Interviewer: What surface does this nanobody cover?

Designer: A patch on a nuclear transport factor 2 family protein from Bacteroidota. Strands and a helix supply aromatic, aliphatic and positively charged side chains, with largely polar loops alongside.

Interviewer: The target sequence is: MKKFSFIISILFVSISSNAQSDASTIRDIETVCNYYLIGGTNGDSIMYSKAFAPDGQMRFVRNDTLFNVSLKDFMARMKNSGIKQNRTTKIENIQVFGTAATAKLTIEYPTFFYHDIMGLLKTKDGWKIVSKIFYREDKTK

The starting nanobody is: DVQLQASGGGSVQAGGSLRLSCVASQNILGFPEMGWYRQVPGSQRERVALIDNFLPDYAGSVEGRFTISRDNAKNSIYLQMNNLKPEDSAVYYCRADGDGIYWGQGTQVTVSS

Modelled complex:
Amino acid sequence: MKKFSFIISILFVSISSNAQSDASTIRDIETVCNYYLIGGTNGDSIMYSKAFAPDGQMRFVRNDTLFNVSLKDFMARMKNSGIKQNRTTKIENIQVFGTAATAKLTIEYPTFFYHDIMGLLKTKDGWKIVSKIFYREDKTK
Amino acid sequence: DVQLQASGGGSVQAGGSLRLSCVASQNILGFPEMGWYRQVPGSQRERVALIDNFLPDYAGSVEGRFTISRDNAKNSIYLQMNNLKPEDSAVYYCRADGDGIYWGQGTQVTVSS
Repeated sequence: MKKFSFIISILFVSISSNAQSDASTIRDIETVCNYYLIGGTNGDSIMYSKAFAPDGQMRFVRNDTLFNVSLKDFMARMKNSGIKQNRTTKIENIQVFGTAATAKLTIEYPTFFYHDIMGLLKTKDGWKIVSKIFYREDKTK
Repeated sequence: DVQLQASGGGSVQAGGSLRLSCVASQNILGFPEMGWYRQVPGSQRERVALIDNFLPDYAGSVEGRFTISRDNAKNSIYLQMNNLKPEDSAVYYCRADGDGIYWGQGTQVTVSS
């Protein structure tokens, strides 16, 4: 039954060139986001590093000041601890325009959330996060 | 269960420096966030500095003067306080966020003019 796909693959070549590319692209971007999310949850710095282009940038605002940290330096803060974090994660939305994409990620801890907005580009090594902006939301007591 | 031991307070003249230490009874890599709060009598505890998986976050009144850091091997966080001012005088508390909120005992910082 699963191997009826050869005939479906011929029909699929007409339709799936578009649909397979879009669905495959979304799956690839989800895989990259999950390197960050699952790597972070499991204290796995090797997996975590697969998500990012090292020359990309993390940016955020604190006390009305805009900060800029390279993704290389951000990754270096993650230790390969193997300690599982008490958190849940979700990929909320992915938008794709050719070789550019955005992804909205939510990380929930018991006492706060991180809300990440990621910019991704398709590089010669696959999709990579090149921009991370975020907001930390306290859970009101 | 989780114990946080804060130390390093004391008295200094304005412009001086102090370094606070907070030692945890558990591996601090298991805390998504740790930090320092301070309290003057009659006020609520206020956030001074936080450290998480991203970057330190500082209250505006201490930014550029205070530096929070972690030493994972010693299960510790530190607060380096430079160019201290009389308004920095307070009891300083270490806090860790894990499966709940944990507080250390306070350490007194007194800055004289």

How should I read the comparisons?

Designer: All structures and changes in binding are computed, not measured. Each variant is compared with the baseline, the best design so far. Numbering runs sequentially along each chain, without an antibody scheme.

Interviewer: The binder's Leu29, in CDR1, rests against the target's Lys79, Ser81 and Ile83, with a backbone hydrogen bond to Gln85. Its Asp97, in CDR3, hydrogen-bonds to the target's Thr111. Do L29I and D97G together make a better binder?

Designer: No, a far worse one, by prediction, and no reliable bound structure emerges. Isoleucine branches closer to the backbone and glycine removes a hydrogen-bonding side chain; either could be responsible.

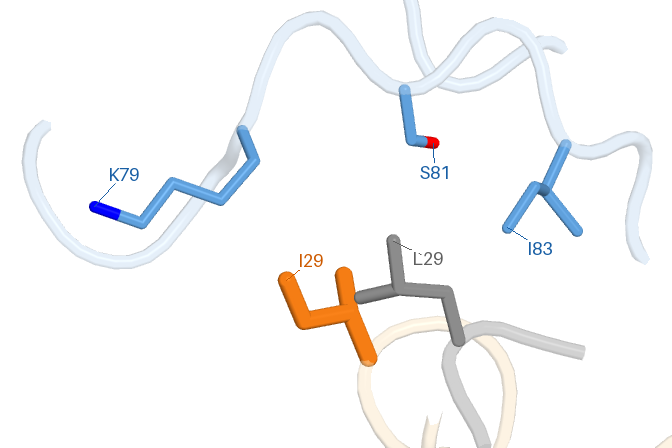
L29I beside the target's Lys79, Ser81 and Ile83, with the old side chain gray, the new one orange and target residues blue. Dashes in these pictures mark polar contacts in a single prediction; only those that persist from model to model count as bonds in the text.

Interviewer: I'm curious whether D97F, replacing that same partner of Thr111, leaves the target bound more firmly.

Designer: No, less firmly, the prediction says. The binder's placement is again uncertain. Phenylalanine cannot make aspartate's hydrogen bond, so this position may need a polar group.

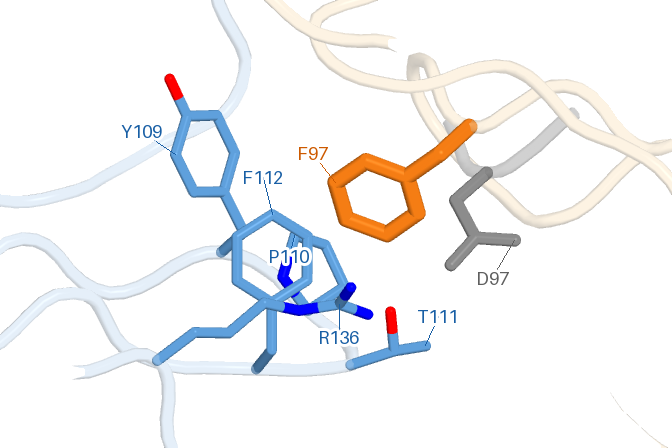
D97F with the target's Tyr109, Pro110, Thr111, Phe112 and Arg136.

Interviewer: The binder's Pro32 lies against the target's Tyr109 and Phe112, and its Asp57, in CDR2, forms a salt bridge with the target's Arg62. Would P32M with D57V help or hurt?

Designer: Hurt, and badly, in the model, which finds no dependable arrangement. The pair removes both a rigid ring and a charge, and this variant cannot separate their effects.

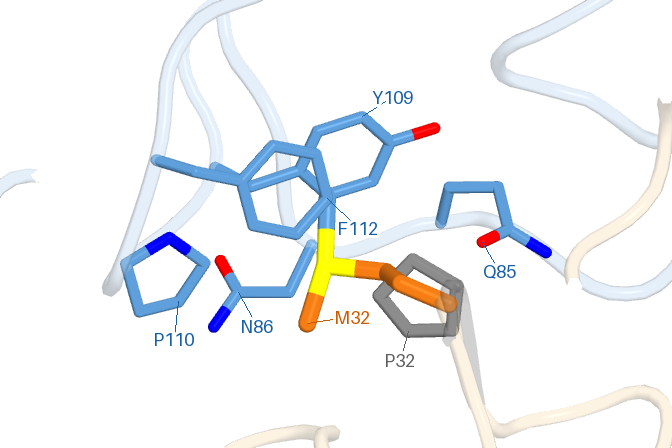
P32M near the target's Gln85, Tyr109 and Phe112.

Interviewer: The binder's Pro56 also holds Arg62, through a backbone hydrogen bond. Does P56S with D57E make a better binder?

Designer: No, a worse one is predicted, with no trustworthy structure to inspect. The charge survives, so a looser backbone or the longer acid may be at fault.

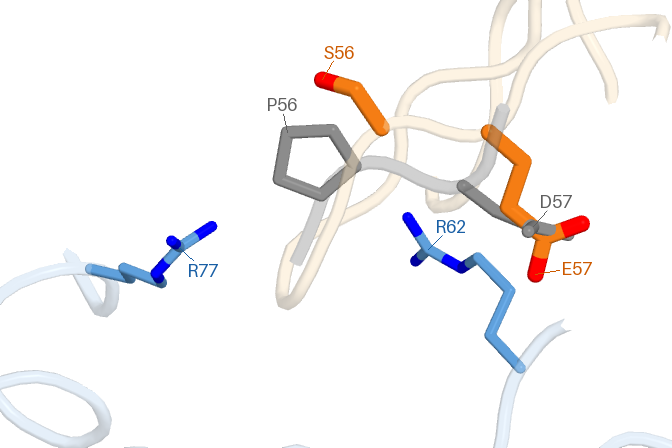
P56S and D57E with the target's Arg62 and Arg77.

Interviewer: Does P32V alone, at the contact with Tyr109 and Phe112, leave the target bound more firmly?

Designer: No, predicted binding is weaker, and the docking is unresolved. Valine is similarly small and nonpolar, which suggests that proline's shape or backbone restraint matters.

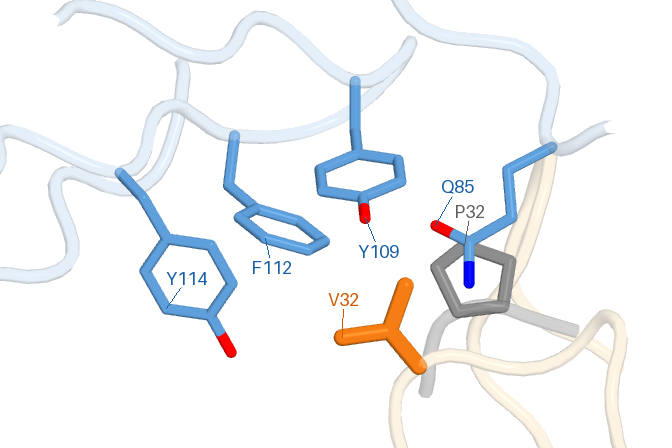
P32V among the target's Gln85, Tyr109, Phe112 and Tyr114.

Interviewer: Would L29N help or hurt, where leucine meets Lys79, Ser81 and Ile83?

Designer: It is expected to hurt. No convincing complex forms in the model. Perhaps a neutral amide gives up leucine's nonpolar contact and offers nothing in return.

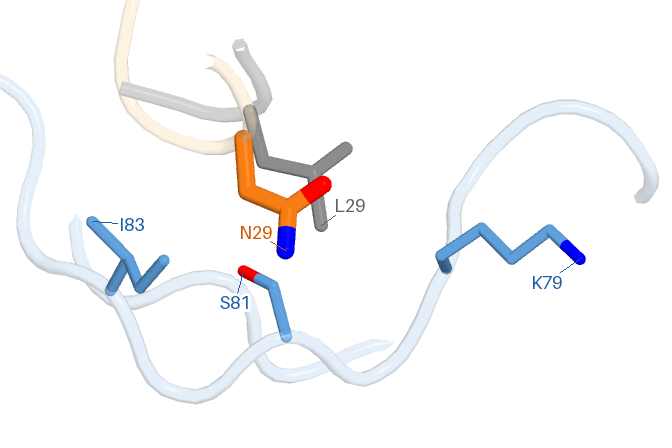
L29N beside the target's Lys79, Ser81 and Ile83.

Interviewer: Does D57V by itself, replacing the acid paired with Arg62, make a better binder?

Designer: No, it's predicted to be about the same, so the baseline stays. Valine still touches Arg62, but the salt bridge goes, as do hydrogen bonds from the binder's Pro56 to Arg62 and its Glu63 to the target's Asn63. The bridge seems dispensable, which points toward P32M in the earlier pair.

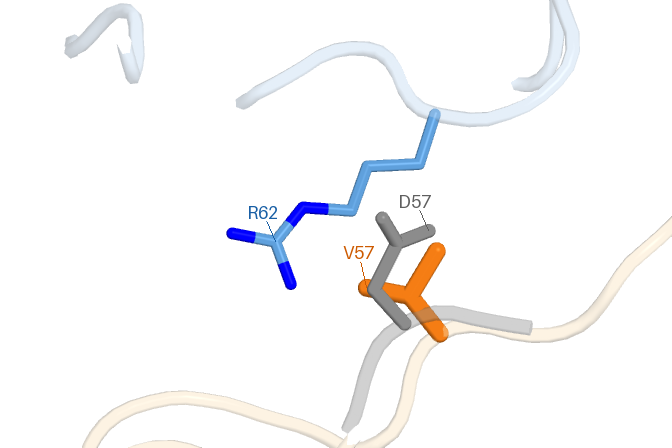
D57V next to the target's Arg62.

Interviewer: The binder's Gly30 only grazes the target's Ile83 and Gln85. Its Phe54, in CDR2, sits among the target's Met58, Phe74, Tyr114, Lys132 and Phe134, with a backbone hydrogen bond to Arg77. I'd appreciate your insight on whether G30R with F54Y holds the target more firmly.

Designer: Yes, more firmly, by prediction, and this becomes the baseline. Tyr54 keeps most of those neighbors, trading Lys132 for the target's Phe60. Arg30 still makes little contact, while the binder's Asp99 now reaches the target's Asn86. Tyrosine may fit the aromatic pocket better, or arginine may steady CDR1; neither is isolated.

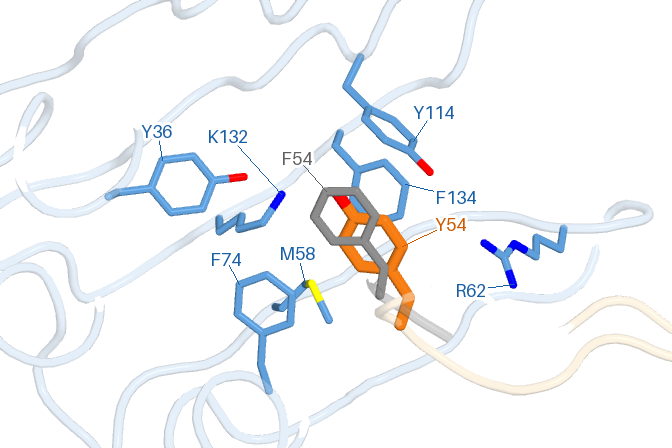
F54Y among target residues including Met58, Phe74, Tyr114 and Phe134.

Interviewer: The binder's Asn27, in CDR1, leans on the target's Ile83. Would N27I help or hurt?

Designer: Hurt, according to the model. Isoleucine keeps that contact, but the target's Arg136 loses its packing with the binder's Glu33 and a salt bridge that Asp97 makes in this baseline. The cost may come from shifted loops.

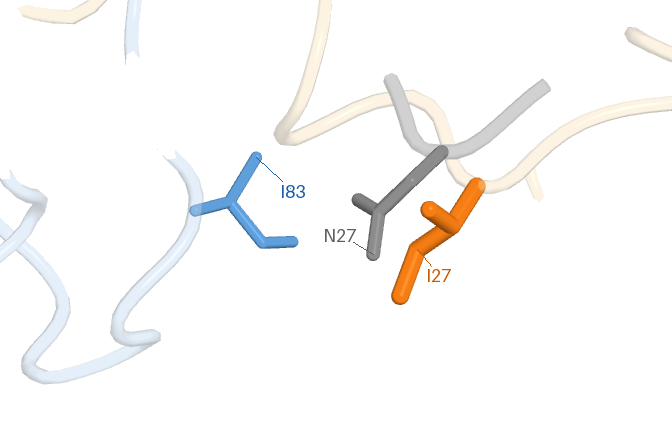
N27I against the target's Ile83.

Interviewer: In CDR3, Gly98 brushes the target's Tyr109 through Phe112, and Asp99 touches Asn86. Do G98N and D99Q make a better binder?

Designer: No, a much worse one is predicted. Gln99 stays on Asn86, but Asn98 finds no stable partner. Despite some new contacts, the binder's Asn27, Glu33 and Asp97 lose packing on Ile83, Arg136 and Phe112, respectively. The loop may need glycine's flexibility, the negative charge, or both.

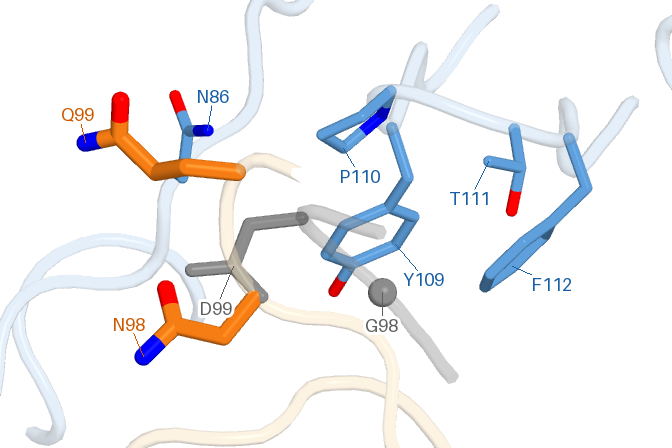
G98N and D99Q near the target's Asn86 and Tyr109 through Phe112.

Interviewer: The binder's Glu33 lies against the target's Phe112 and forms a salt bridge with Arg136. Does E33W leave the target bound more firmly?

Designer: No, less firmly, as modelled. Tryptophan touches both and adds a hydrogen bond to the target's Tyr114, but the salt bridge disappears and Asp97 leaves Phe112. Charge pairing is probably worth more here than extra surface.

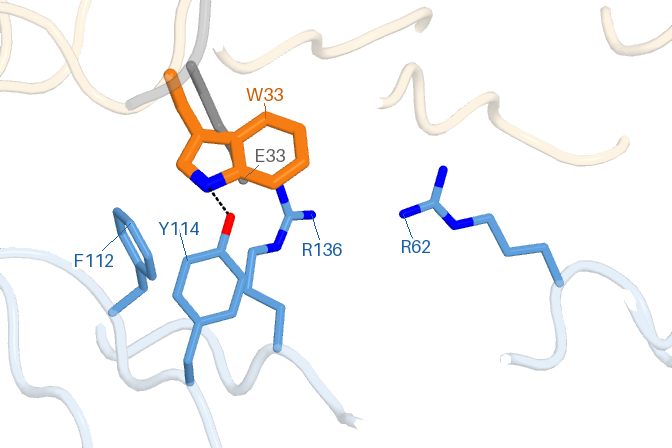
E33W with the target's Arg62, Phe112, Tyr114 and Arg136.

Interviewer: The binder's Tyr58 has only a glancing contact with the target's Asn63 in this baseline. Would Y58E help or hurt?

Designer: Neither, really, in the prediction, so tyrosine stays. Glutamate skims the target's Phe67. The binder's Pro56 and Ala59 gain nonpolar contacts, while Asp57 and Asp99 lose packing. This looks like a tolerant edge position.

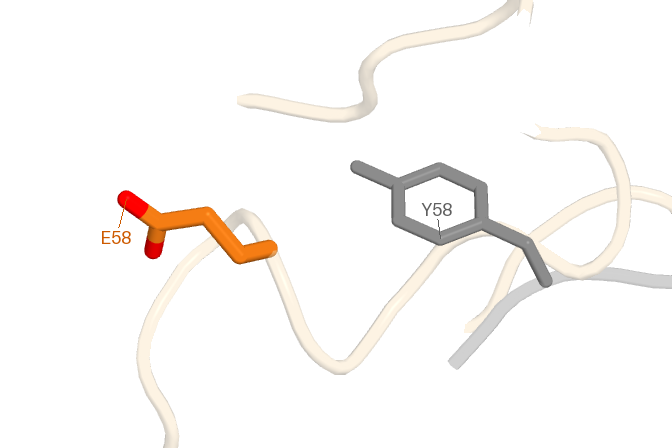
Y58E, with the old binder laid onto the new pose and no target residue close enough to draw.

Interviewer: The binder's Leu55 nestles against the target's Phe60, Phe67 and Val69, its backbone hydrogen-bonded to Arg62. Does L55V make a better binder?

Designer: No, a worse one, by prediction. Valine keeps both phenylalanines and the hydrogen bond but loses Val69, while Tyr54 picks up Lys132. A short side chain probably fills this nonpolar patch poorly.

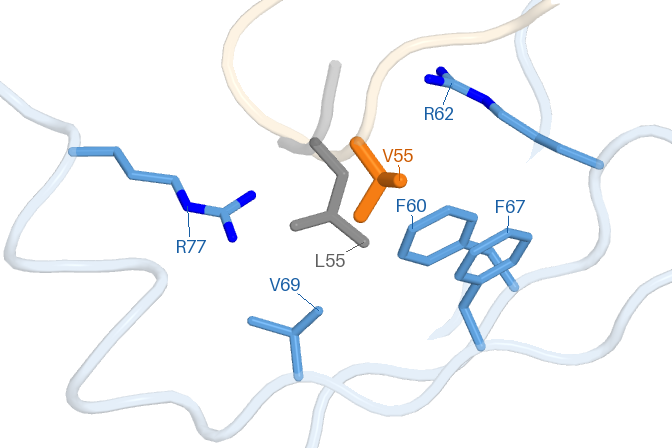
L55V facing the target's Phe60, Arg62, Phe67, Val69 and Arg77.

Interviewer: I'm curious about L55F on that same patch, together with D97E. Asp97 currently hydrogen-bonds to Thr111, touches Phe112 and pairs with Arg136. Is the target bound more firmly?

Designer: Yes, predicted binding is firmer, and both substitutions enter the baseline. Phe55 keeps leucine's partners and adds Arg77. Glu97 gives up Arg136 but hydrogen-bonds to both the side chain and backbone of Thr111. The binder's framework Arg47 gains a salt bridge to the target's Asp138, although CDR1 loses some contacts. Fuller packing and longer polar reach are both plausible causes.

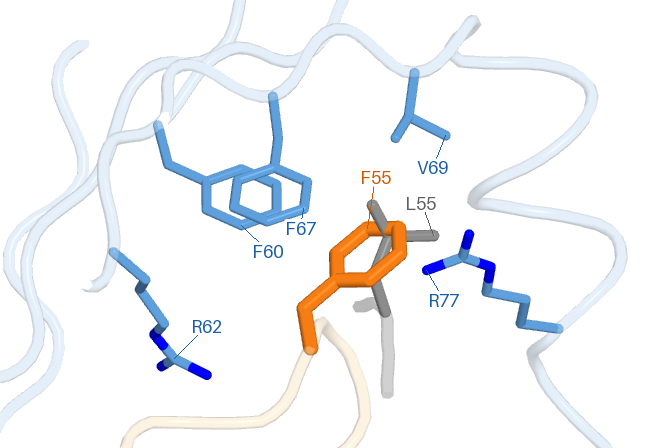
L55F facing the target's Phe60, Arg62, Phe67, Val69 and Arg77.

Interviewer: With Phe55 now covering Phe60, Phe67, Val69 and Arg77, would F55M help or hurt?

Designer: Neither, really: the computed binding is similar, and phenylalanine stays. Methionine loses Val69 and Arg77, but the binder's Asn53 gains a backbone hydrogen bond to Arg77 and Asp57 pairs with Arg62. Apparently a long nonpolar chain can replace the ring, and the Val69 contact is not essential.

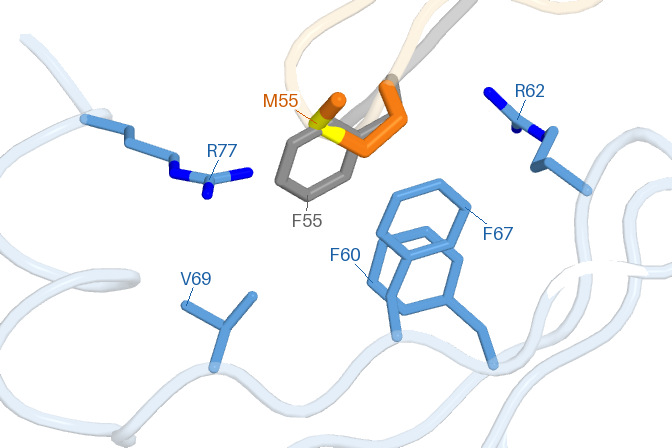
F55M facing the target's Phe60, Arg62, Phe67, Val69 and Arg77.

Interviewer: In this baseline, Leu29 touches just Lys79, and Pro32 just Tyr109. Do L29S and P32L make a better binder?

Designer: No, the predicted binding is far worse. Ser29 stays on Lys79, and Leu32 actually extends to Phe112 and Tyr114, so the contacts don't explain it. Losing proline's restraint would fit the other position 32 variants, though serine may contribute.

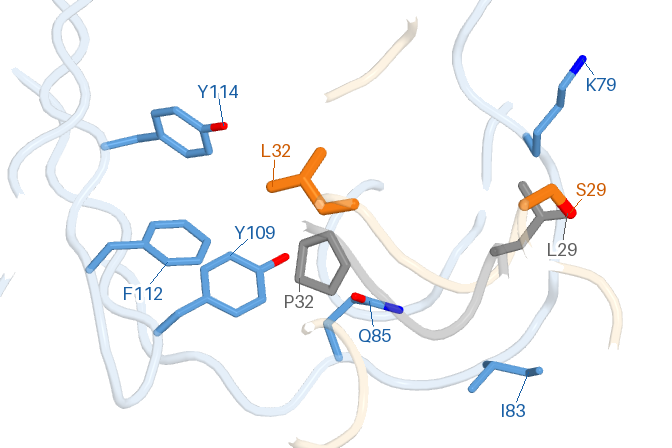
L29S and P32L with target residues including Lys79, Tyr109, Phe112 and Tyr114.

Interviewer: Does L29D, at that same contact with Lys79, leave the target bound more firmly?

Designer: Yes, more firmly, the model says, and it is carried forward. Asp29 still touches Lys79, Asp57 regains its salt bridge to Arg62, and Asp99 meets Ile83. Attraction to the lysine could explain why aspartate gains where the similarly shaped asparagine loses. However, no salt bridge to Lys79 appears, and asparagine is compared with an earlier baseline.

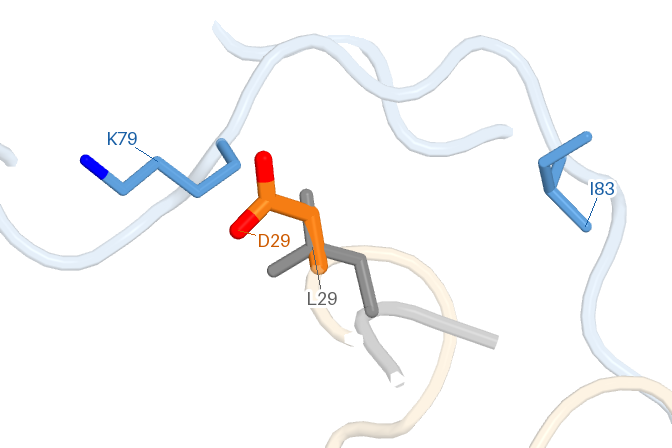
L29D beside the target's Lys79 and Ile83.

Interviewer: Which design is best overall?

Designer: The one carrying L29D, G30R, F54Y, L55F and D97E, which has a confidently modelled interface and is predicted to bind far better than the start.

Its sequence is: DVQLQASGGGSVQAGGSLRLSCVASQNIDRFPEMGWYRQVPGSQRERVALIDNYFPDYAGSVEGRFTISRDNAKNSIYLQMNNLKPEDSAVYYCRAEGDGIYWGQGTQVTVSS

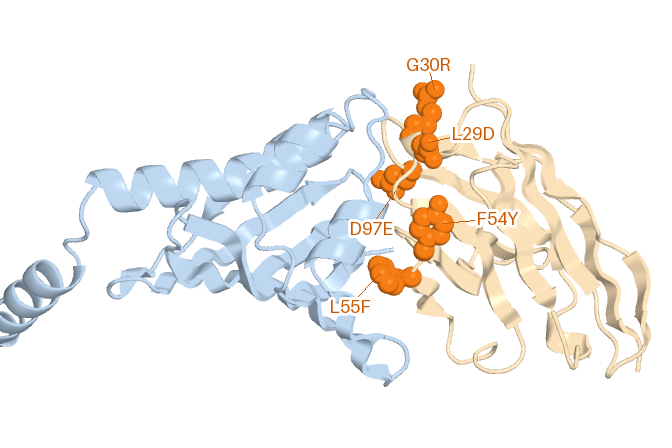
The final complex, with the target pale blue, the binder pale orange and side chains that differ from the start as orange spheres.

Interviewer: So what does this target want from a binder?

Designer: The predictions favor a large nonpolar side chain, phenylalanine or methionine, at binder position 55, against the target's Phe60 patch. They favor tyrosine at 54 together with arginine at 30, though in the final model Tyr54 rests on Arg77 and Phe55 takes over the Met58 contact.

Around that core they favor acids: Asp29 near the target's Lys79, Glu33 paired with Arg136, and Glu97 hydrogen-bonded to Thr111, the last supported only alongside Phe55. Binder positions 57 and 58 appear more forgiving.

They also favor keeping the binder's Asn27, Pro32 and the Gly98 and Asp99 pair. Avoid shortening position 55 to valine or putting bulky aromatics at 33 or 97: on this surface, extra contact does not reliably make up for a lost polar partner or an altered loop.